A single glutamate on a helix of the target drew more of this binder's contacts than any other residue. The target was a phosphotransferase system HPr family protein from Spirochaetaceae, a small carrier protein of the bacterial sugar-uptake system. The binder was a nanobody, numbered here sequentially along the chain.

Target sequence: MITRELTVTNPKGIHVRPSGLLYKAALKHQSRIVLSKNGQQADCREIVMILALGAQQGDIITLQVEGPDEVEAAAEIEEIFSLNFMDTD

Starting nanobody: QVQLVESGGGLVQAGGSLRLSCAASGSIGSINRMGWYRQAPGKQRELVATITTFGIIEYADSVKGRFTISRDNAKNTVYLQMNSLKPEDTAVYYCRHRQKVGSGLEDYWGQGTQVTVSS

Predicted complex (target, then binder):
């Protein structure tokens, strides 16, 4: 199992488009991908749970990834956060 | 610093194909997003296609199914295969490289390459 702490850096937070990016990444992988904020958990295969986190700029999100491709899955989620959810500017 | 060298533009008839290349050199960060934007006369620059180091791809709706982006991470080079070209694809195509540096992002743009699709 891989555990990371990630910071939400994009100004609008994790709204519909960022949630879709995380959801699509989760569908590519066999590992379970869970994001947590203040004890509230979101399985990334359920886009409504991601939206329900209400994550905003500056929030610290715990990433947990467990499964056969957990290294690749965690790296993809980390890249999405690192590149500000693919915002153009 | 990152330098971008674009190639592969030119004149082609409608229905034809072109392949663009963009090679990045210099201080290349391991987490980056590369791709193309285009600007037609009198229009704003728009995203065409992008790909990240880990293979996350985005396309503009107008090019889906016709354009394919790919990358060779060993060469720090991205490719855009443009098929079924239309006159409305005529534009200057700019390579963009965005990379993570510390806690921030850096942005680099190529000089642009002309793509002209004749009817």
């Amino acid at each position: 199992m891989i555990t990371r702490e990630l910071t939400v850096t994009n100004p609008k937070g994790i709204h519909v488009r960022p949630s879709g990016l995380l959801y699509k990444a989760a569908l590519k992988h066999q590992s379970r991908i869970v994001l947590s904020k203040n004890g509230q958990q979101a399985d990334c295969r359920e886009i409504v749970m991601i939206l329900a986190l209400g994550a905003q700029q500056g929030d610290i999100i715990t990433l947990q990834v467990e499964g056969p491709d957990e290294v690749e899955a965690a790296a993809e989620i980390e890249e999405i956060f690192s590149l500000n959810f693919m915002d153009t500017d | 610093q990152v330098q971008l060298v674009e190639s592969g533009g030119g004149l082609v008839q409608a229905g034809g194909s072109l392949r663009l290349s963009c090679a990045a050199s210099g201080s290349i960060g391991s987490i980056n997003r590369m791709g193309w934007y285009r600007q037609a006369p009198g229009k704003q620059r728009e995203l065409v296609a992008t790909i990240t180091t880990f293979g996350i791809i985005e396309y503009a709706d107008s090019v889906k199914g016709r354009f394919t982006i790919s990358r060779d991470n060993a060469k720090n080079t991205v490719y855009l295969q443009m098929n079924s070209l239309k006159p409305e694809d005529t534009a200057v195509y700019y390579c963009r490289h965005r990379q993570k540096v510390g806690s921030g992002l850096e942005d680099y743009w190529g000089q642009g390459t002309q793509v002209t699709v004749s009817s």

That glutamate is Glu79. In the starting design, three neighbours in the nanobody's CDR2 met it: Thr52 and Phe54 through hydrogen bonds and packing, and Thr53 through its backbone. Around this centre, Ile31 and Arg33 of CDR1 lay against the target's Ser82, Leu83 and Met86, Ile56 covered Glu76 and Ile80, and Glu58 formed a salt bridge with Arg17. CDR3 added Arg96, Arg98, Lys100 and Leu105 at the edge. Every structure and every outcome below was computed by a prediction model; they are reasonable estimates, and none was measured. Each mutant was built on the running best and compared with it.

## Mutant 1: T52H

With the replacement T52H, the mutant was a far poorer predicted binder than the starting design, which remained the running best. Thr52 had hydrogen-bonded to the target's Glu79 and packed against Glu79, Leu83 and Met86. With His52, the model no longer placed the nanobody with confidence. The larger ring probably did not fit where the small threonine had sat.

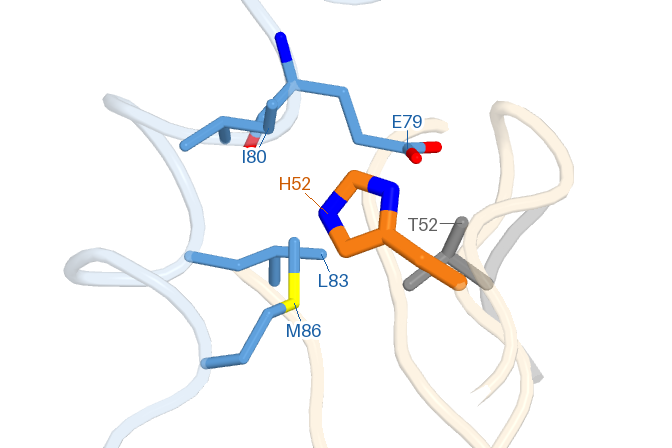
Replacement T52H laid onto the earlier design's pose, with the old side chain in gray, the new one in orange and target residues Glu79, Ile80, Leu83 and Met86 in blue. Only one of the repeated predictions is pictured each time, with dashes for its possible hydrogen bonds; the discussion ignores those that don't recur across predictions.

## Mutant 2: T52S, T53Y, F54H, E58H

Four CDR2 replacements, T52S, T53Y, F54H and E58H, together gave a better predicted binder, which became the running best. Ser52 kept the hydrogen bond to Glu79 but gave up Leu83 and Met86, while residue 53 still used its backbone to bond Glu79. Phe54 had packed on Ala75 and Glu79; His54 packed there and on Glu76, hydrogen-bonded to Glu79 through its side chain, and reached Lys28 and Glu79 through its backbone. Glu58 lost its salt bridge with Arg17, and His58 lay against Asp87 instead. The whole pose shifted, moving the binder's Arg33 away from the target's like-charged Arg17 and into hydrogen bonds with Asn84 and the backbone of Leu83. A polar histidine plausibly suited Glu79 better than phenylalanine, but the four replacements were not separated.

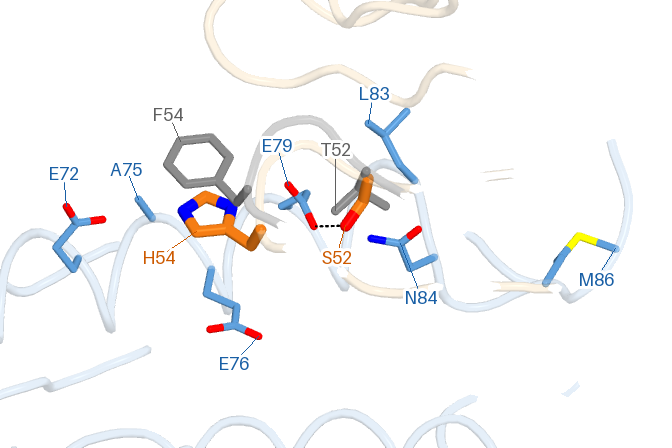
Replacements F54H and T52S near target residues Glu72, Ala75, Glu76, Glu79, Leu83, Asn84 and Met86.

## Mutant 3: R33N, K100S

The mutant carrying R33N and K100S ranked far worse in the predictions, so the running best stood. Arg33 had hydrogen-bonded to Asn84 and the backbone of Leu83, packed on Leu83, and formed a salt bridge with the target's Asp89. Lys100 had only grazed Glu78 and Ser82. Neither new residue was given a reliable position. Both replacements removed a positive charge near acidic target residues, which may have mattered, though the trial cannot say which loss counted more.

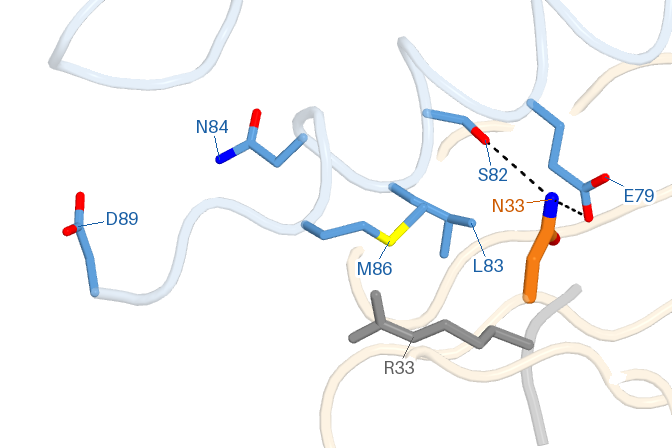
Replacement R33N near target residues Glu79, Ser82, Leu83, Asn84, Met86 and Asp89.

## Mutant 4: R33K

A lone replacement, R33K, scored above the running best in the predictions and took its place. Lys33 kept Arg33's hydrogen bond to the backbone of Leu83 and its packing there. It gave up the bond to Asn84 and exchanged the salt bridge with Asp89 for one with Asp87. Elsewhere, Lys100 came to pack on Ser82, while Arg98 lost its contacts with Asp89. Lysine's positive charge probably preserved what the acidic surroundings favored, but the mixed gains and losses do not explain why it surpassed arginine.

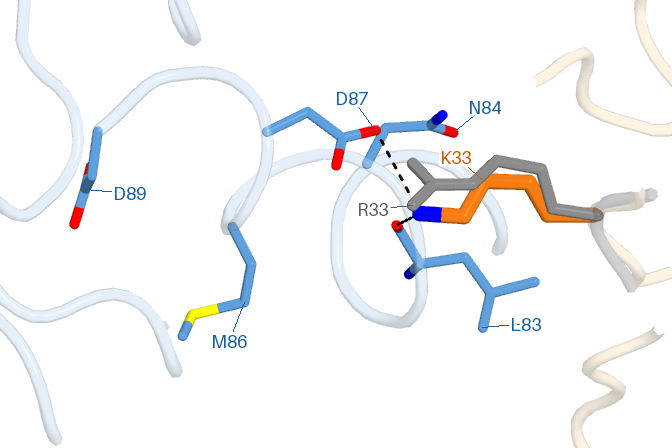
Replacement R33K near target residues Leu83, Asn84, Met86, Asp87 and Asp89.

## Mutant 5: S30G, I31Y, S52D, Y53R

The replacements S30G, I31Y, S52D and Y53R made a far poorer predicted binder, and the running best was unchanged. Before them, Ile31 had packed on the target's Glu78 and Glu79, Ser52 had bonded to Glu79, Tyr53 had used its backbone on the same residue, and Ser30 had sat at the margin. Afterwards the model had no dependable placement. Asp52 would have brought a negative charge towards Glu79, a likely source of repulsion, but any of the four could have contributed.

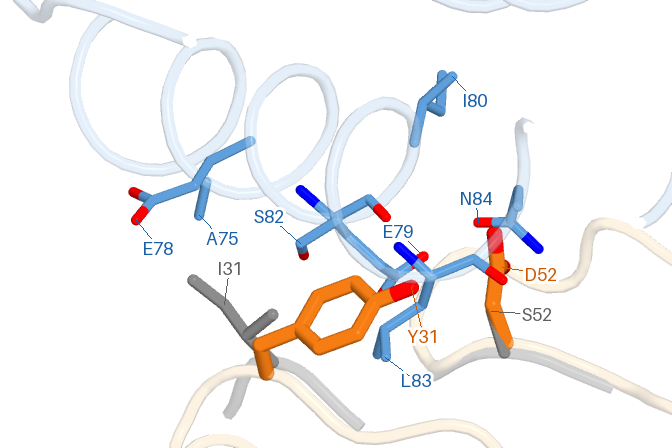
Replacements I31Y and S52D laid onto the earlier design's pose, near target residues Ala75, Glu78, Glu79, Ile80, Ser82, Leu83 and Asn84.

## Mutant 6: S52K, K100Y

Carrying S52K and K100Y, this mutant scored far below the running best, which was kept. Ser52 had hydrogen-bonded to and packed on Glu79; Lys100 had packed on Glu78 and Ser82. The predicted arrangement fell apart with both changed. A positive charge opposite Glu79 might sound attractive, yet lysine is much longer than serine and may have been too large for the position. The loss of Lys100 could also have played a part.

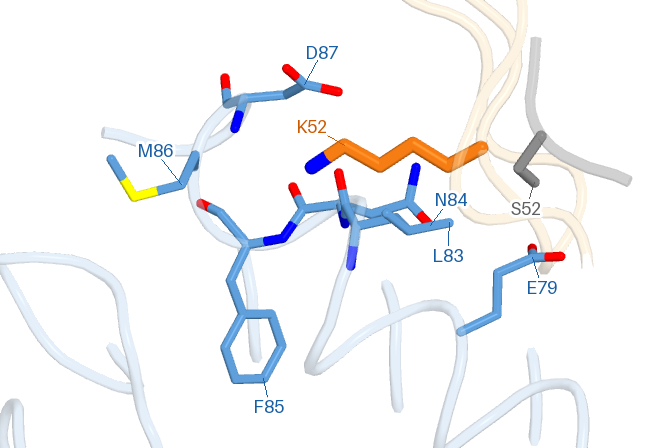
Replacement S52K laid onto the earlier design's pose, near target residues Glu79, Leu83, Asn84, Phe85, Met86 and Asp87.

## Mutant 7: I31V, N32Y, Y53F, L105I

I31V, N32Y, Y53F and L105I, made together, ranked far worse in the predictions, and the running best carried on. Ile31 had packed on Glu78 and Glu79. Asn32 and Leu105 had made only marginal contacts around Leu83, and Tyr53 had bonded to Glu79 through its backbone, something phenylalanine can also do. No trustworthy pose emerged. The old contacts do not show which replacement was responsible.

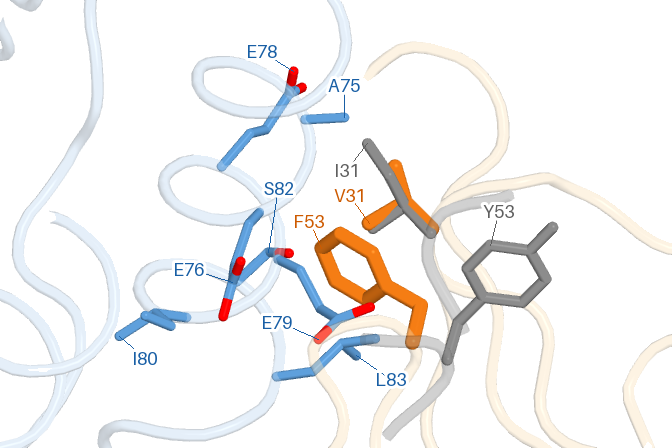
Replacements I31V and Y53F laid onto the earlier design's pose, near target residues Ala75, Glu76, Glu78, Glu79, Ile80, Ser82 and Leu83.

## Mutant 8: I31H, N32H, K33R, H54I

With I31H, N32H, K33R and H54I, the mutant was a far poorer predicted binder, leaving the running best in place. The replacements touched Ile31's packing on Glu78 and Glu79, Lys33's salt bridge with Asp87, and His54's contacts with Lys28, Ala75, Glu76 and Glu79. None was recovered in a confident model. Arginine at 33 had been tolerated in an earlier running best, so it was unlikely to be the whole cause. Isoleucine at 54 could not have replaced the histidine side chain's hydrogen bond to Glu79, which may have contributed.

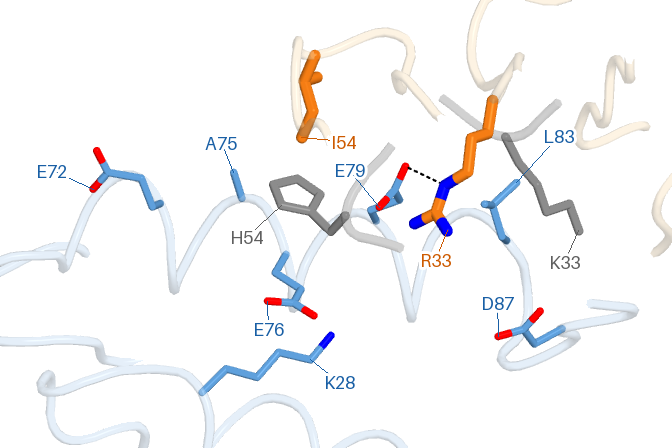
Replacements K33R and H54I near target residues Lys28, Glu72, Ala75, Glu76, Glu79, Leu83 and Asp87.

## Mutant 9: I31Y, Y53T, H54L, H58I

The combination of I31Y, Y53T, H54L and H58I scored far below the running best in the predictions and was not carried forward. It replaced Ile31 and His54, both in contact with Glu79, along with Tyr53, which bonded there through its backbone, and His58, which lay loosely near Asp87. The binding mode could not be modelled with certainty. Leucine, like isoleucine, lacks a polar side chain to bond Glu79, a possible reason, though the other replacements confound it.

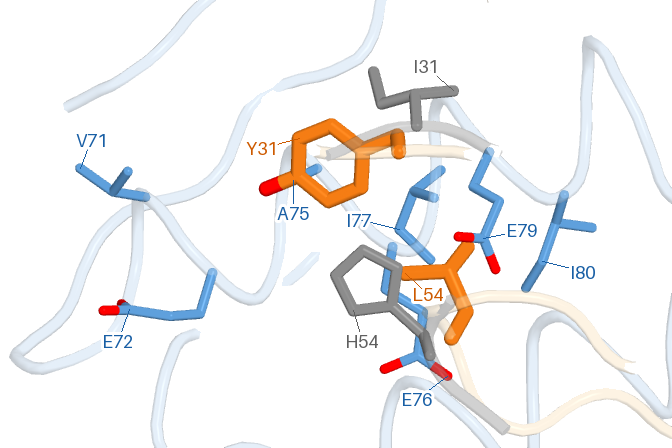
Replacements H54L and I31Y laid onto the earlier design's pose, near target residues Val71, Glu72, Ala75, Glu76, Ile77, Glu79 and Ile80.

## Mutant 10: Q99E, G104T

Two CDR3 replacements, Q99E and G104T, gave a better predicted binder and a new running best. Neither position had a steady contact with the target before or after. The gains appeared in CDR1, where Ile31 also packed on Ala75 and Asn32 bonded to Glu79 through its backbone. Any benefit was presumably indirect; the contacts do not reveal how it arose or which replacement supplied it.

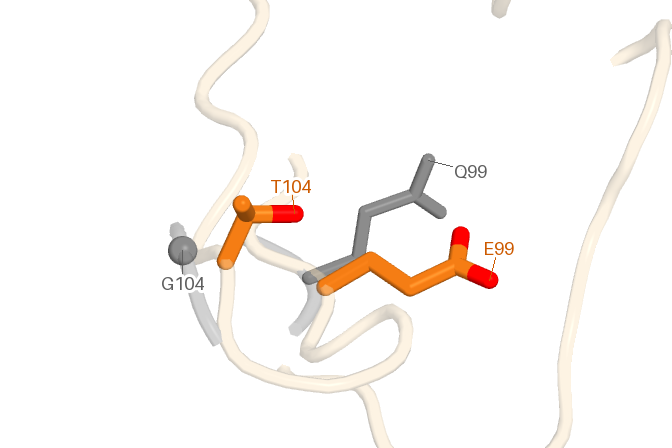
Replacements Q99E and G104T, with no target residue close enough to be drawn.

## Mutant 11: S30W, H54R

The S30W and H54R mutant ranked far worse in the predictions, and the running best survived. Ser30 had made slight contact with Ala75 and Glu79, whereas His54 had been central, bonding to Glu79 and packing on Ala75, Glu76 and Glu79. Its backbone had also bonded to Lys28. After the replacements the interface was no longer predicted reliably. Arginine's charge could have clashed with that of nearby Lys28, although the bulky Trp30 is an equally open explanation.

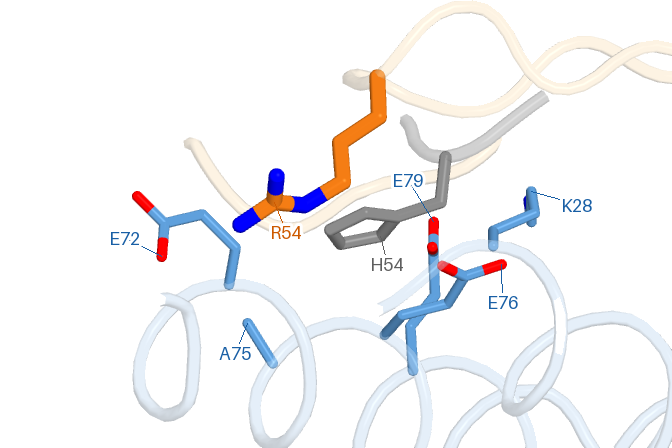
Replacement H54R near target residues Lys28, Glu72, Ala75, Glu76 and Glu79.

## Mutant 12: S52N

On its own, S52N produced a far poorer predicted binder, so the running best kept Ser52. That serine had hydrogen-bonded to Glu79 and packed against it. Asparagine is also polar, yet the model lost its confident pose. Asparagine's greater size is the likeliest difference to have mattered.

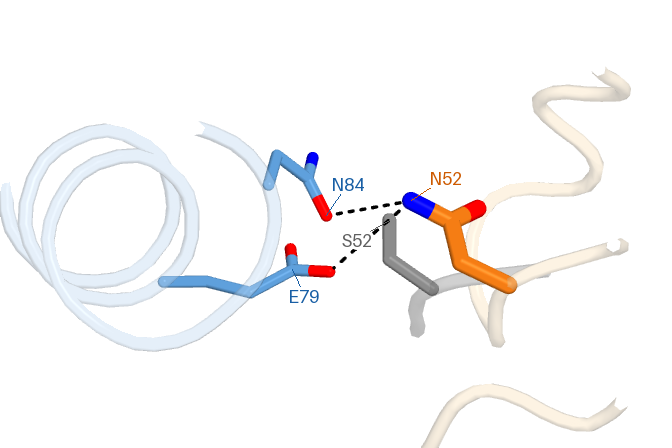
Replacement S52N near target residues Glu79 and Asn84.

## Mutant 13: I31V

The single replacement I31V scored far below the running best in the predictions, and Ile31 was retained. Ile31 had packed on Ala75, Glu78 and Glu79. Valine is also hydrophobic but slightly smaller, and probably filled this space less well. That accounts for the direction of the change better than for its large size, since the model offered no secure pose to compare.

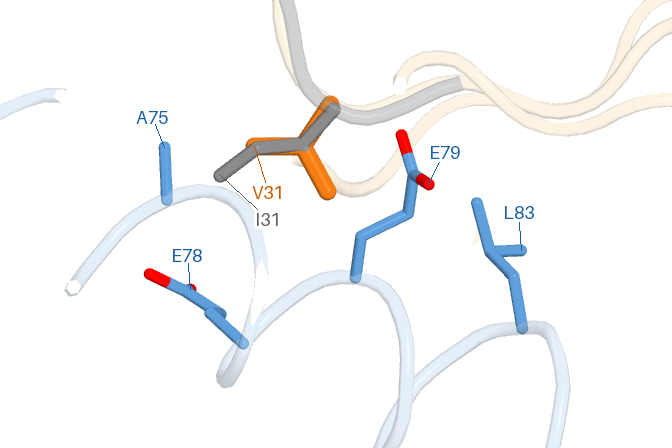
Replacement I31V laid onto the earlier design's pose, near target residues Ala75, Glu78, Glu79 and Leu83.

## Mutant 14: N32I, I56S, R98S, G102A

N32I, I56S, R98S and G102A together made a far poorer predicted binder, and the running best was not displaced. Ile56 had packed on Leu21, Ile80 and Asn84, Arg98 on Leu83, and Asn32 had bonded to Glu79 through its backbone; Gly102 had lain just within reach of Glu78. The predicted complex lost its definition. Small, polar Ser56 would have covered Leu21 and Ile80 poorly, a reasonable partial explanation, but the replacements were not tested apart.

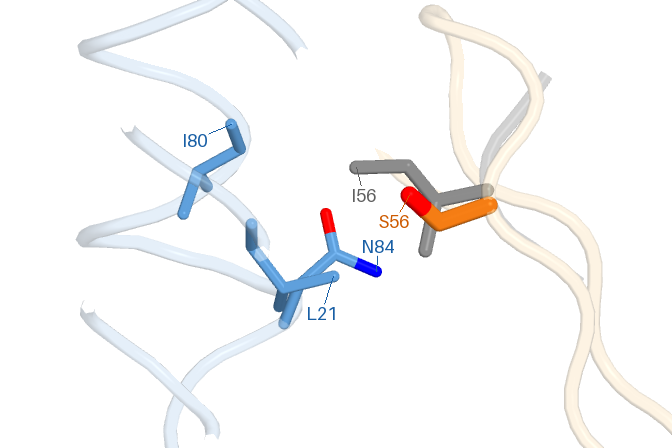
Replacement I56S laid onto the earlier design's pose, near target residues Leu21, Ile80 and Asn84.

## Mutant 15: H54N, R98W

The mutant with H54N and R98W ranked far worse in the predictions, and the running best remained. His54 had contacted Lys28, Ala75, Glu76 and Glu79, and Arg98 had packed on Leu83. Neither replacement was confidently placed. Asparagine can hydrogen-bond but is smaller than histidine and has no aromatic ring, so it may have packed less well; the contribution of Trp98 is unknown.

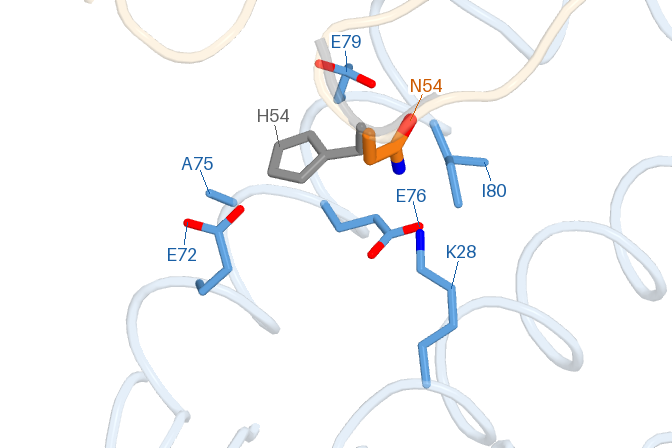
Replacement H54N laid onto the earlier design's pose, near target residues Lys28, Glu72, Ala75, Glu76, Glu79 and Ile80.

## Mutant 16: I31V, I56L, G102Q, L105M

With I31V, I56L, G102Q and L105M, the mutant was a far poorer predicted binder than the running best. Ile31 had packed on Ala75, Glu78 and Glu79, and Ile56 on Leu21, Ile80 and Asn84, while Gly102 and Leu105 had sat at the fringe. Again no firm pose resulted. I31V had been enough to cause a large predicted loss alone, so it probably contributed here, and the other three cannot be judged.

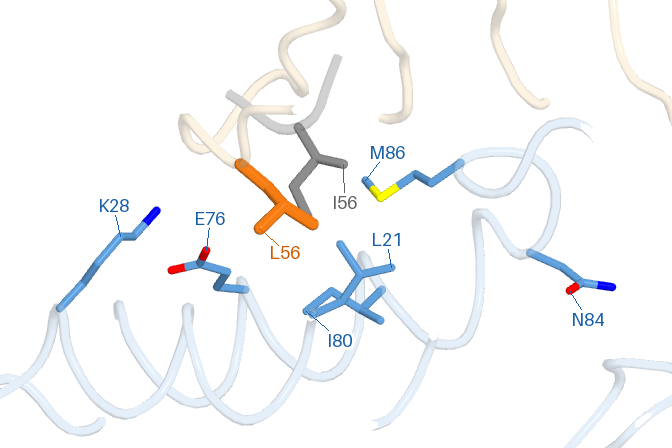
Replacement I56L near target residues Leu21, Lys28, Glu76, Ile80, Asn84 and Met86.

## The final design and what the target wants

The overall best was the mutant with Q99E and G104T, which also carried T52S, T53Y, F54H, E58H and R33K. It ranked far better than the starting design in the predictions.

Final nanobody: QVQLVESGGGLVQAGGSLRLSCAASGSIGSINKMGWYRQAPGKQRELVATISYHGIIHYADSVKGRFTISRDNAKNTVYLQMNSLKPEDTAVYYCRHREKVGSTLEDYWGQGTQVTVSS

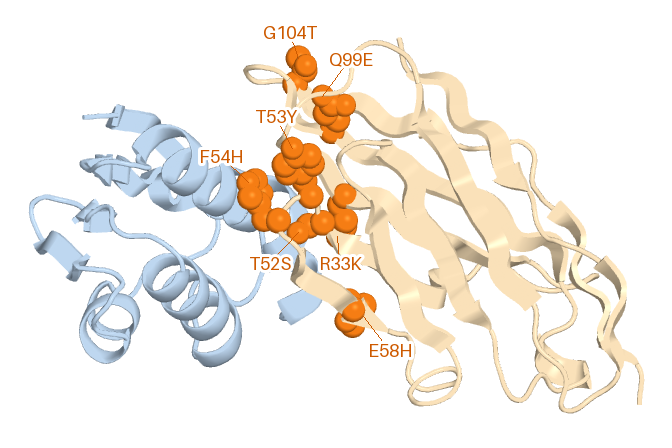
The whole final complex, with the target in pale blue, the nanobody in pale orange and the side chains that differ from the start as orange spheres.

The predictions favored a nanobody built around the target's Glu79. Position 52 called for a small hydroxyl side chain: serine or threonine held the hydrogen bond, while histidine and asparagine each failed alone, and aspartate and lysine failed in company. Position 31 favored isoleucine, and even valine alone was a large predicted loss. Position 33 favored a positive charge beside Leu83 and the acidic Asp87 and Asp89, with lysine ahead of arginine in the direct comparison.

Other lessons are less certain. Histidine at 54 arrived with other replacements, and isoleucine, leucine, arginine and asparagine there all failed in combinations, so its polar, aromatic character is a sensible choice but not an isolated one. Isoleucine at 56 suited the hydrophobic patch of Leu21 and Ile80, though serine and leucine were tried only in company. Lys100, in a salt bridge with Glu78 in the final model, is worth keeping on similar terms. Position 53 worked through its backbone, so its contact says little about the side chain needed. The benefit from positions 99 and 104 came without direct contact and remains unexplained.

The predictions therefore advise against bulk at 52, against trimming Ile31, and, more tentatively, against losing the positive charge at 33 or the histidine at 54.